Antibody Fv variants against a predicted transcriptional regulator from Actinomycetes

Target sequence: MHGLGELEAAVMDVLWREQPLKVRDVLDRLETGKKLAYTTVMTVLDNLHRKGWVTRELEGKAYRYEPALSRAEAAARTVRDVLVSSGDPEAVLMHFAQSATERESELLRRALPKKKRSSAS

Starting Fv: VH: EVQLVESGGGLVQPGGSLRLSCAASGFTFSDFIMNWVRQAPGKGLEWVGQIFPASYGGTTHYAESVKGRFTISRDDSKNSLYLQMNSLKTEDTAVYYCARYGIQRLDGFYWGQGTTVTVSS VL: DIVMTQTPLSLSVTPGQPASISCKSSQSFEWNLRALSPNWVLQKPGQSPQRLIYEASKRFSGVPDRFSGSGSGTDFTLKISRVEAEDVGVYYCMQIIDGLTFGQGTKLEIK

Folding the sequences together gives this model.
Amino acid sequence: MHGLGELEAAVMDVLWREQPLKVRDVLDRLETGKKLAYTTVMTVLDNLHRKGWVTRELEGKAYRYEPALSRAEAAARTVRDVLVSSGDPEAVLMHFAQSATERESELLRRALPKKKRSSAS
Amino acid sequence: EVQLVESGGGLVQPGGSLRLSCAASGFTFSDFIMNWVRQAPGKGLEWVGQIFPASYGGTTHYAESVKGRFTISRDDSKNSLYLQMNSLKTEDTAVYYCARYGIQRLDGFYWGQGTTVTVSS
Amino acid sequence: DIVMTQTPLSLSVTPGQPASISCKSSQSFEWNLRALSPNWVLQKPGQSPQRLIYEASKRFSGVPDRFSGSGSGTDFTLKISRVEAEDVGVYYCMQIIDGLTFGQGTKLEIK
Repeated sequence: MHGLGELEAAVMDVLWREQPLKVRDVLDRLETGKKLAYTTVMTVLDNLHRKGWVTRELEGKAYRYEPALSRAEAAARTVRDVLVSSGDPEAVLMHFAQSATERESELLRRALPKKKRSSAS
Repeated sequence: EVQLVESGGGLVQPGGSLRLSCAASGFTFSDFIMNWVRQAPGKGLEWVGQIFPASYGGTTHYAESVKGRFTISRDDSKNSLYLQMNSLKTEDTAVYYCARYGIQRLDGFYWGQGTTVTVSS
Repeated sequence: DIVMTQTPLSLSVTPGQPASISCKSSQSFEWNLRALSPNWVLQKPGQSPQRLIYEASKRFSGVPDRFSGSGSGTDFTLKISRVEAEDVGVYYCMQIIDGLTFGQGTKLEIK
């Protein structure tokens, strides 16, 4: 995901599979191949919260975290961020559309709102 | 204006128990990870353990040398940190410091003045 | 556990001369979490420890600019550009990720 470090992305993957989770729950489910301290996972979750990737609620005395967006919604946000930062979003969209697979084209046609023809023309 | 004041030190026989307290003021105590650090006579600094804020699970973590004998607790309503020391050994003789840090607060690391524990027959 | 290893353990310096203290950790600080990089503290004779450096290289408020920290990964250094008499004491590097683990300390003396 754009704007996420390796560990942040791993934490989001855990939360997209299972939510809500406390810091300990996330730590126990992470499979990064590296030793992780409790403080490291806590810090990552705080960073994700500050960045708007997760929400948190007190349940009893402790925070439980869940994704602010579905995996699909987060991916769509990343695409939009790339478009905004590209300097030429129209060209980027045109190149993407020109290279779209048949399945992608069909899905886009179903998902896009139909624009009513303007009478001003 | 951050203040950490340790108390409860004294002379105790091996196998005995002692409870240390740390009174905190000048900051929102419940936001911070709190630590106990000790220093044996003529020796370096040694971490004893820590307790996390309740909002991050309230978990405790200990140095191997004290696991099973020492218990850290906190009372956020009284801005107080505690160290219960059981089954004391002569090697536990030290000055005990209360220390705070907050990971997202770059100026958040402070030390108390210490309280002396002497374990001697 | 993260082990912090300091060298030298003792340092005798002529006033006005530089000093350098090395600290090596048993684990790399690679998580791009700068806030978790090692600290340095000074314990002057008869006093409690006092903070010097956070995030490997940043000075706490009130610390003279003759103190500087550097390093990344597993290797960290504290330098004093011109040692003064008030700098006497024991210097500790400290990790904050997995508890608080201290180096053995480096005793700085004036020669």

The target is a predicted transcriptional regulator from Actinomycetes, or possibly one domain of it. The starting Fv sits on a helical surface bearing Y38, T39, T40, M42, V44 and D46, and reaches across to Y63 on a strand. Binder residues are marked VH or VL, and unmarked residues belong to the target. Numbering runs sequentially along each chain and follows no antibody scheme.

All structures and binding outcomes here are computed predictions, not measurements. Each variant is compared with its parent, the best design up to that point.

1. Would VH Q104R make a stronger or a weaker binder? Result: Neither; predicted binding is comparable. The CDR-H3 glutamine only grazes D46, N47 and R50, and arginine merely brushes D46, while VH Y56 loses its packing there. The added positive charge forms no salt bridge, and the parent stays.

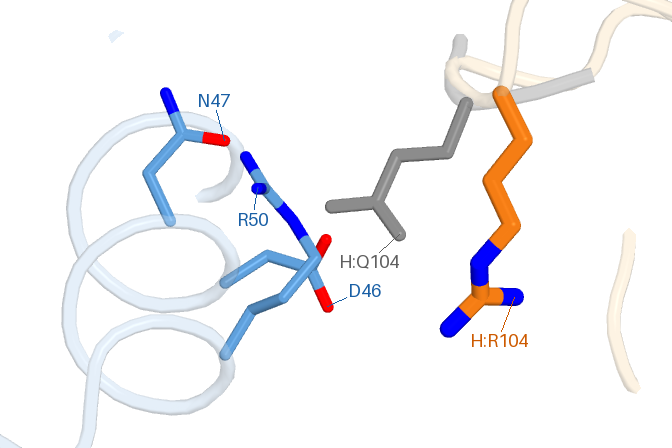
VH Q104R, with the old side chain in gray, the new one in orange and target residues D46, N47 and R50 in blue. Only one of the repeated predictions is pictured each time, with dashes for its possible hydrogen bonds; only those that persist from model to model count as bonds in the text.

2. Where does VH S55V belong: stronger binder, weaker binder or no change? Result: Stronger binder, as modelled. The CDR-H2 serine pairs its backbone with those of K61 and Y63 and rests against Y63. Valine keeps both Y63 interactions and adds packing on L58. This nonpolar contact probably outweighs the loss of the K61 hydrogen bond and of VH Y56 packing on D46. The variant becomes the parent.

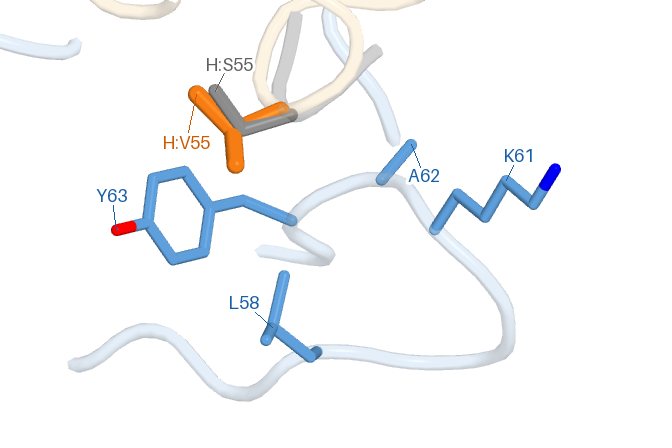
VH S55V beside target L58, K61, A62 and Y63.

3. How does VL L33H affect the favourability of binding? Result: It is predicted to fall sharply. The CDR-L1 leucine lies against V44, a natural pairing of aliphatic side chains. A polar histidine ring may suit that spot poorly, but the variant cannot be placed reliably on the target, so its contacts are unknown.

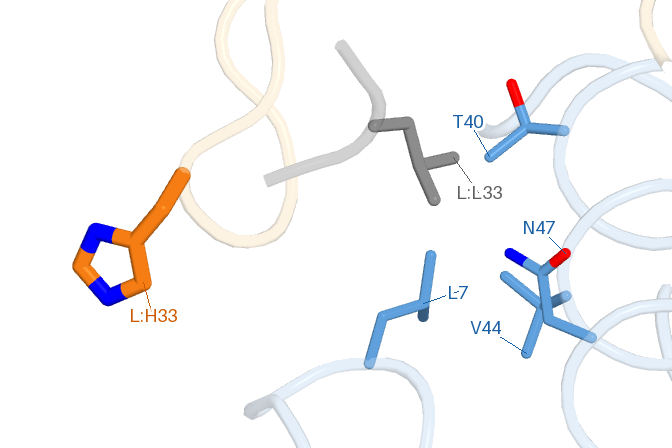
VL L33H laid onto the parent's pose, with target L7, T40, V44 and N47.

4. Would the Fv bind better or worse after VH Y56G? Result: Far worse, by prediction. This CDR-H2 tyrosine touches M42, hydrogen-bonds to D46 and bonds to Y38 through its backbone. No dependable pose emerges with glycine, which removes the side chain and may also loosen the loop.

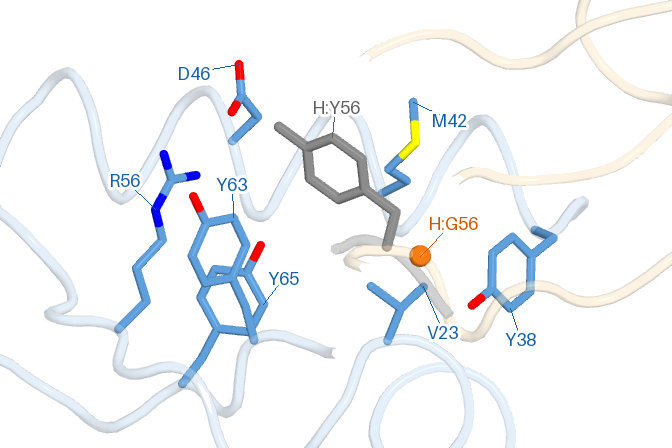
VH Y56G laid onto the parent's pose, near target Y38, M42, D46 and Y63.

5. VH V55F: keep or toss? Result: Toss; computed binding is much worse. Valine fits against L58 and Y63 while pairing with the Y63 backbone. Phenylalanine leaves the binding geometry uncertain. Since both serine and valine are accommodated, the ring is probably too bulky so close to the strand.

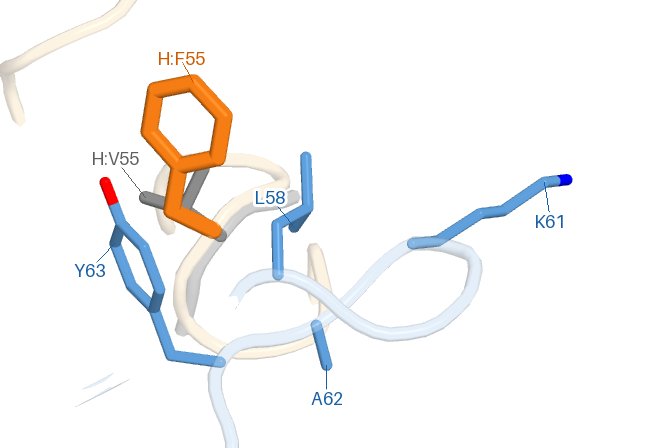
VH V55F with target L58, K61, A62 and Y63.

6. What does VH Y56D do to affinity? Result: It greatly reduces predicted affinity. The model finds no convincing complex. Aspartate offers little to replace the tyrosine's packing on M42, and it would plausibly put a negative charge near D46, the tyrosine's hydrogen-bond partner.

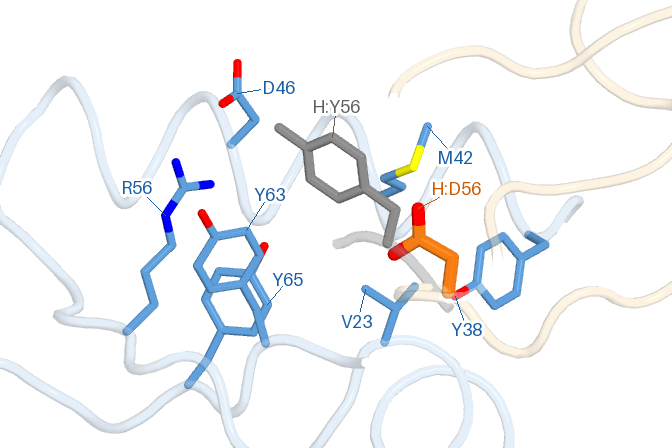
VH Y56D among target Y38, M42, D46 and Y63.

7. With VH Y56R, is the binder stronger or weaker? Result: Much weaker, in the model. Arginine could in principle pair with D46, yet no trustworthy pose appears. A flexible, charged chain seems a poor substitute for the ring that lies on M42.

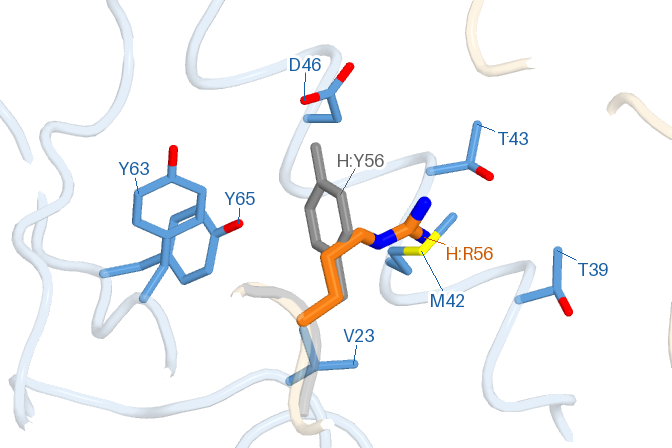
VH Y56R laid onto the parent's pose, near target M42, T43, D46 and Y63.

8. Which bin does VL W31E fall into: stronger, weaker or unchanged? Result: Stronger, by prediction. The CDR-L1 tryptophan contacts target L7, T32, K34 and L36, whereas glutamate makes no lasting contact. Elsewhere, VH V55 gains a backbone hydrogen bond with K61, and VH Y56 packs on D46 again. Removing the large ring may let CDR-H2 settle better, though the local contacts alone do not explain the gain. This variant is the new parent.

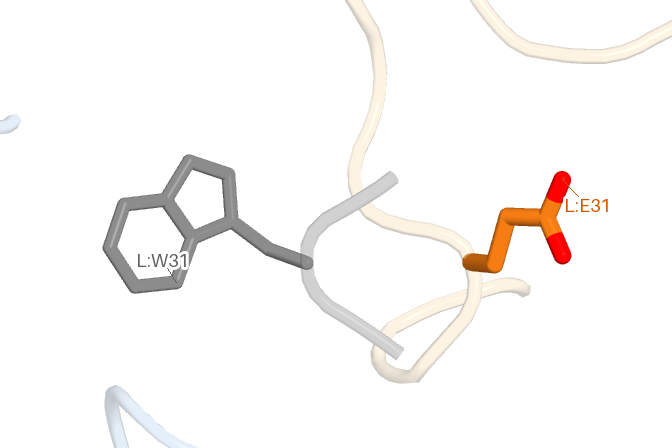
VL W31E, with the old binder laid onto the new pose and no target residue near enough to draw.

9. What happens to the favourability of binding with VL L36Q? Result: It drops steeply in the model. The CDR-L1 leucine lies across T40 and T43. Glutamine stays against T40 and hydrogen-bonds to it, but loses T43, while VH Y56 stops packing on D46. The new bond apparently cannot repay the lost packing.

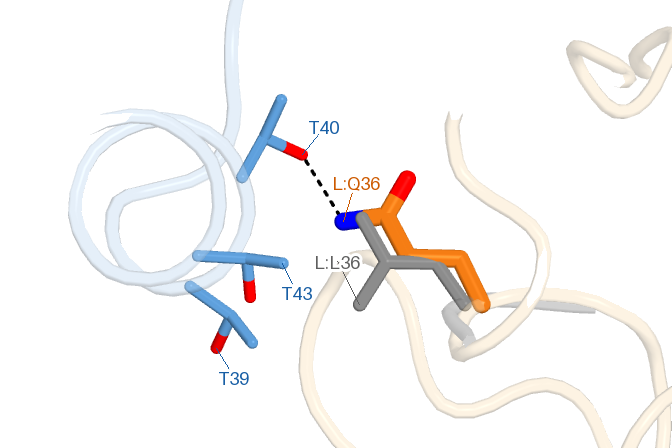
VL L36Q beside target T39, T40 and T43.

10. Is binding better or worse after VH Q104L? Result: Worse, as computed. In this parent the glutamine hydrogen-bonds to N47 and R50. Leucine cannot do so and rests on D46 instead. VH Y56 gains contact with Y63, but VH V55 loses its K61 backbone bond. Given that arginine is tolerated in the earlier parent, this patch seems to prefer a polar partner.

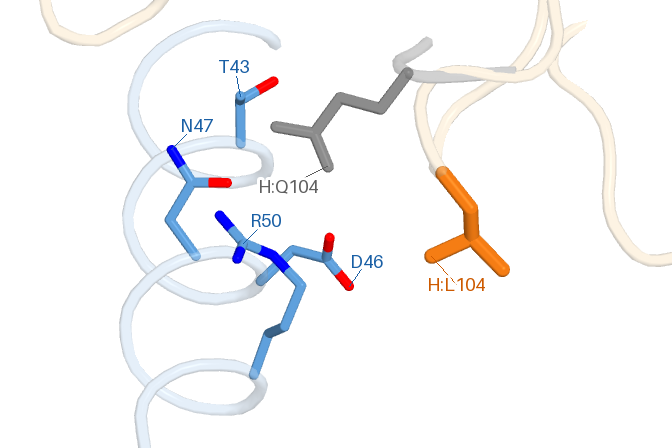
VH Q104L with target T43, D46, N47 and R50.

11. Keep or toss VH G57E? Result: Keep; predicted binding improves. The CDR-H2 glycine hardly reaches Y38 and A62. Glutamate packs against K22, R24 and Y38, and hydrogen-bonds to Y38 and the R24 backbone. VH Y56 gains packing on Y38 and Y63 while losing it on D46, and framework residue VH H61 leaves Y38. The benefit probably comes from filling unused space with a hydrogen-bond acceptor beside basic residues. This becomes the parent.

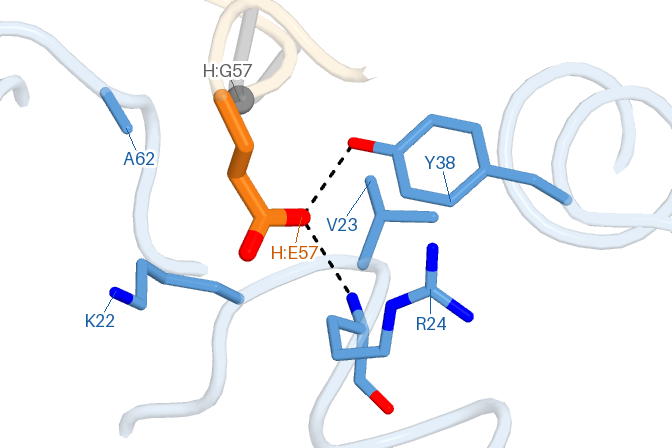
VH G57E among target K22, V23, R24, Y38 and A62.

12. How does affinity respond to VH A54D? Result: It is expected to stay about the same. The CDR-H2 alanine skims K61 and A62. Aspartate leans on K61 but forms no salt bridge, so the opposite charges bring no evident benefit. The parent is retained.

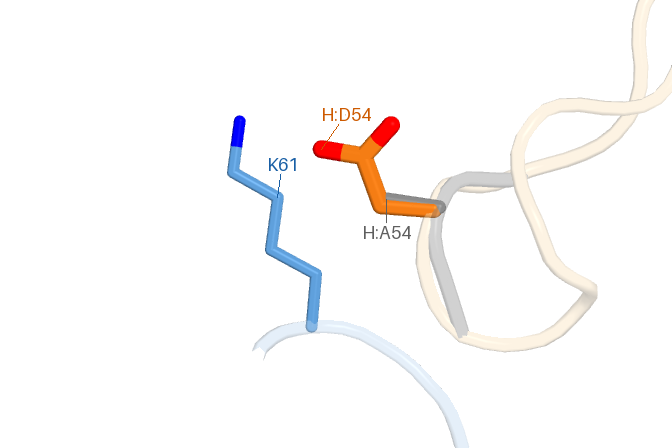
VH A54D next to target K61.

13. Would VH E57D give a stronger or a weaker binder? Result: Weaker, by prediction. Aspartate keeps K22 and forms a salt bridge with it, but gives up glutamate's packing and hydrogen bonds at R24 and Y38. New contacts from VH Y56 to V23, and from VH T59 and VH H61 to Y38, do not compensate. With the charge unchanged, glutamate's extra reach seems to be what matters.

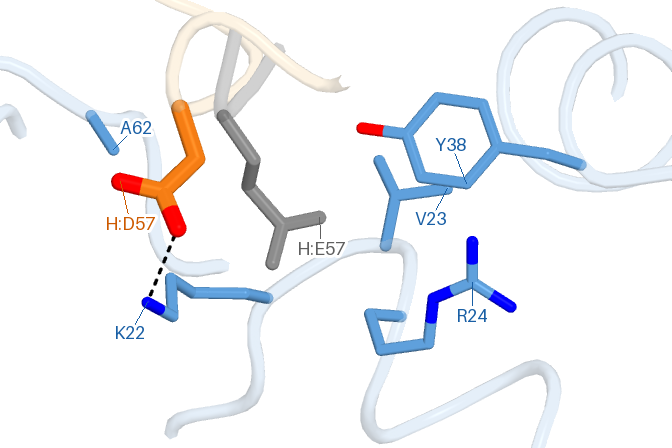
VH E57D with target K22, V23, R24, Y38 and A62.

14. How should VH E57Y be sorted: stronger, weaker or no change? Result: Far weaker, as modelled. The variant has no well-defined pose. Tyrosine drops the negative charge, and its rigid ring may not fit where glutamate lies among K22, R24 and Y38.

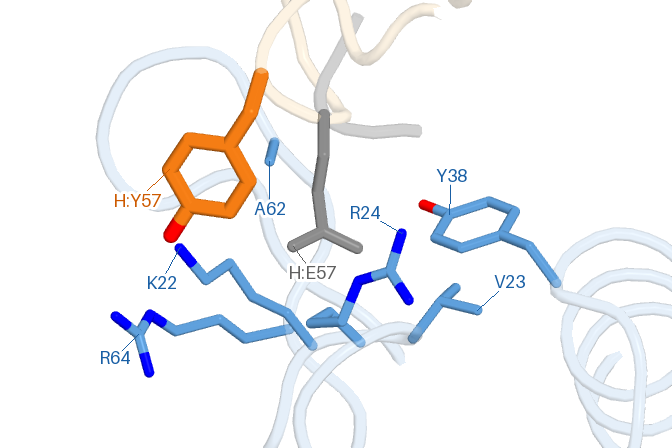
VH E57Y laid onto the parent's pose, near target K22, R24, Y38 and R64.

15. How is the favourability of binding affected by VH Y56L? Result: It is computed to fall a long way. Leucine preserves the backbone bond to Y38 and the M42 contact, but loses tyrosine's packing on Y38 and Y63. VL D98 also comes away from A37. Together with the glycine, aspartate and arginine variants, this suggests that the site needs a broad aromatic ring and that hydrophobicity alone is insufficient.

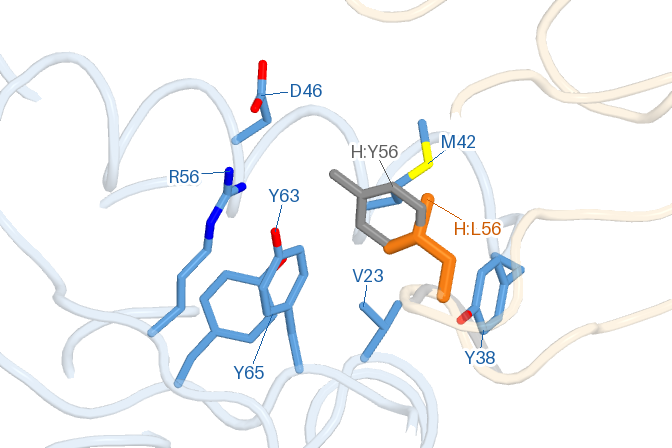
VH Y56L among target Y38, M42, D46 and Y63.

16. Does the Fv bind better or worse with VL I97Y? Result: Worse, the model suggests. The CDR-L3 isoleucine hydrogen-bonds to T39 through its backbone. Tyrosine contacts A37 and T40 but loses that bond, perhaps because its ring displaces the main chain.

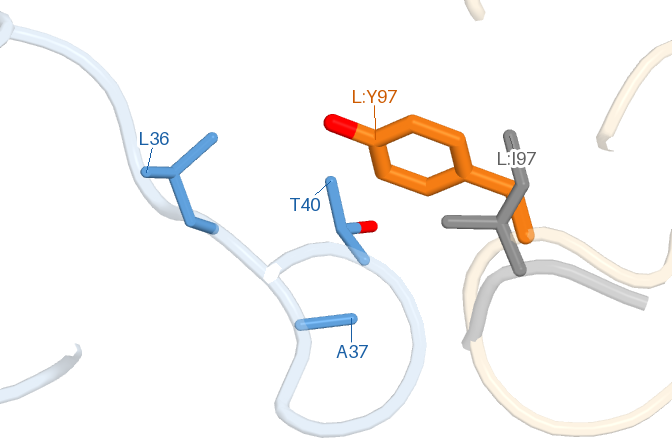
VL I97Y beside target L36, A37 and T40.

17. VL I97V: keep or toss? Result: Either; predicted binding is essentially unaffected. Valine, also beta-branched, preserves the backbone bond to T39, and VH Q104 gains a hydrogen bond to N47. Backbone placement seems to count for more here than isoleucine's extra carbon. The parent stays.

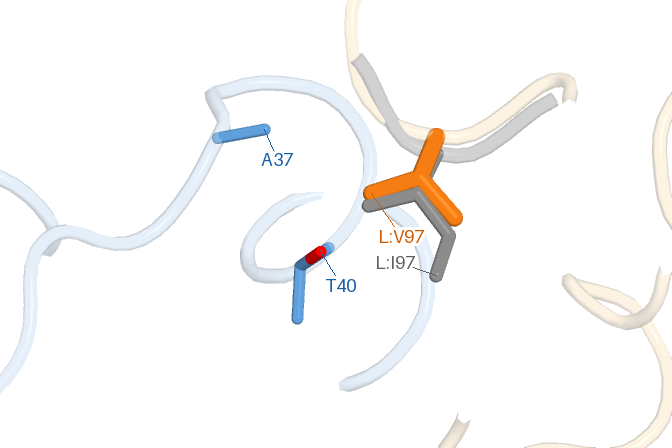
VL I97V beside target A37 and T40.

The best design overall is variant 11, which carries VH S55V, VH G57E and VL W31E. It is predicted to bind far better than the starting Fv, with moderate confidence in the modelled interface.

Its sequence: VH: EVQLVESGGGLVQPGGSLRLSCAASGFTFSDFIMNWVRQAPGKGLEWVGQIFPAVYEGTTHYAESVKGRFTISRDDSKNSLYLQMNSLKTEDTAVYYCARYGIQRLDGFYWGQGTTVTVSS VL: DIVMTQTPLSLSVTPGQPASISCKSSQSFEENLRALSPNWVLQKPGQSPQRLIYEASKRFSGVPDRFSGSGSGTDFTLKISRVEAEDVGVYYCMQIIDGLTFGQGTKLEIK

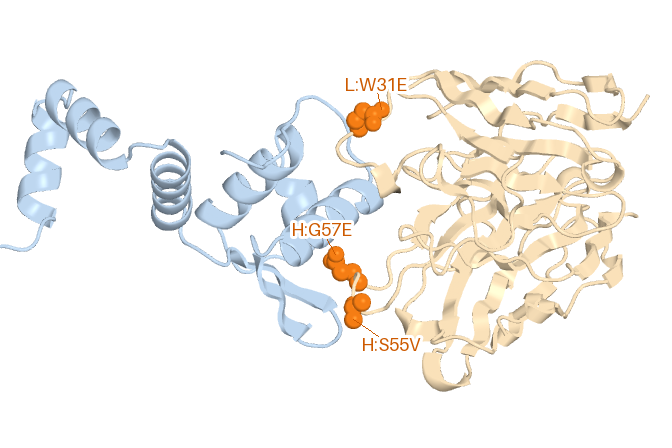
The whole final complex, with the target pale blue, the binder pale orange and the side chains changed by VH S55V, VH G57E and VL W31E as orange spheres.

What does this target want from a binder? The predictions favor an interface centred on CDR-H2. That means a compact nonpolar side chain such as VH V55 against L58 and Y63, the aromatic VH Y56 across Y38, M42 and Y63, and the long acidic VH E57 reaching K22, R24 and Y38. VH F52, VH T59 and VH I103 add packing around Y38, T39 and M42, though no variant tests them.

On VL, the predictions favor leucines at positions 33 and 36 to cover V44, T40 and T43, and isoleucine or valine at 97 to keep the backbone bonded to T39. Glutamate is preferred to tryptophan at VL 31, despite making less contact.

The predictions argue against aromatic rings at VH 55, VH 57 and VL 97, polar replacements for those VL leucines, leucine at VH 104, shortening VH E57 and replacing VH Y56. In these models, a new hydrogen bond or salt bridge is a poor trade when it costs well-fitted contacts.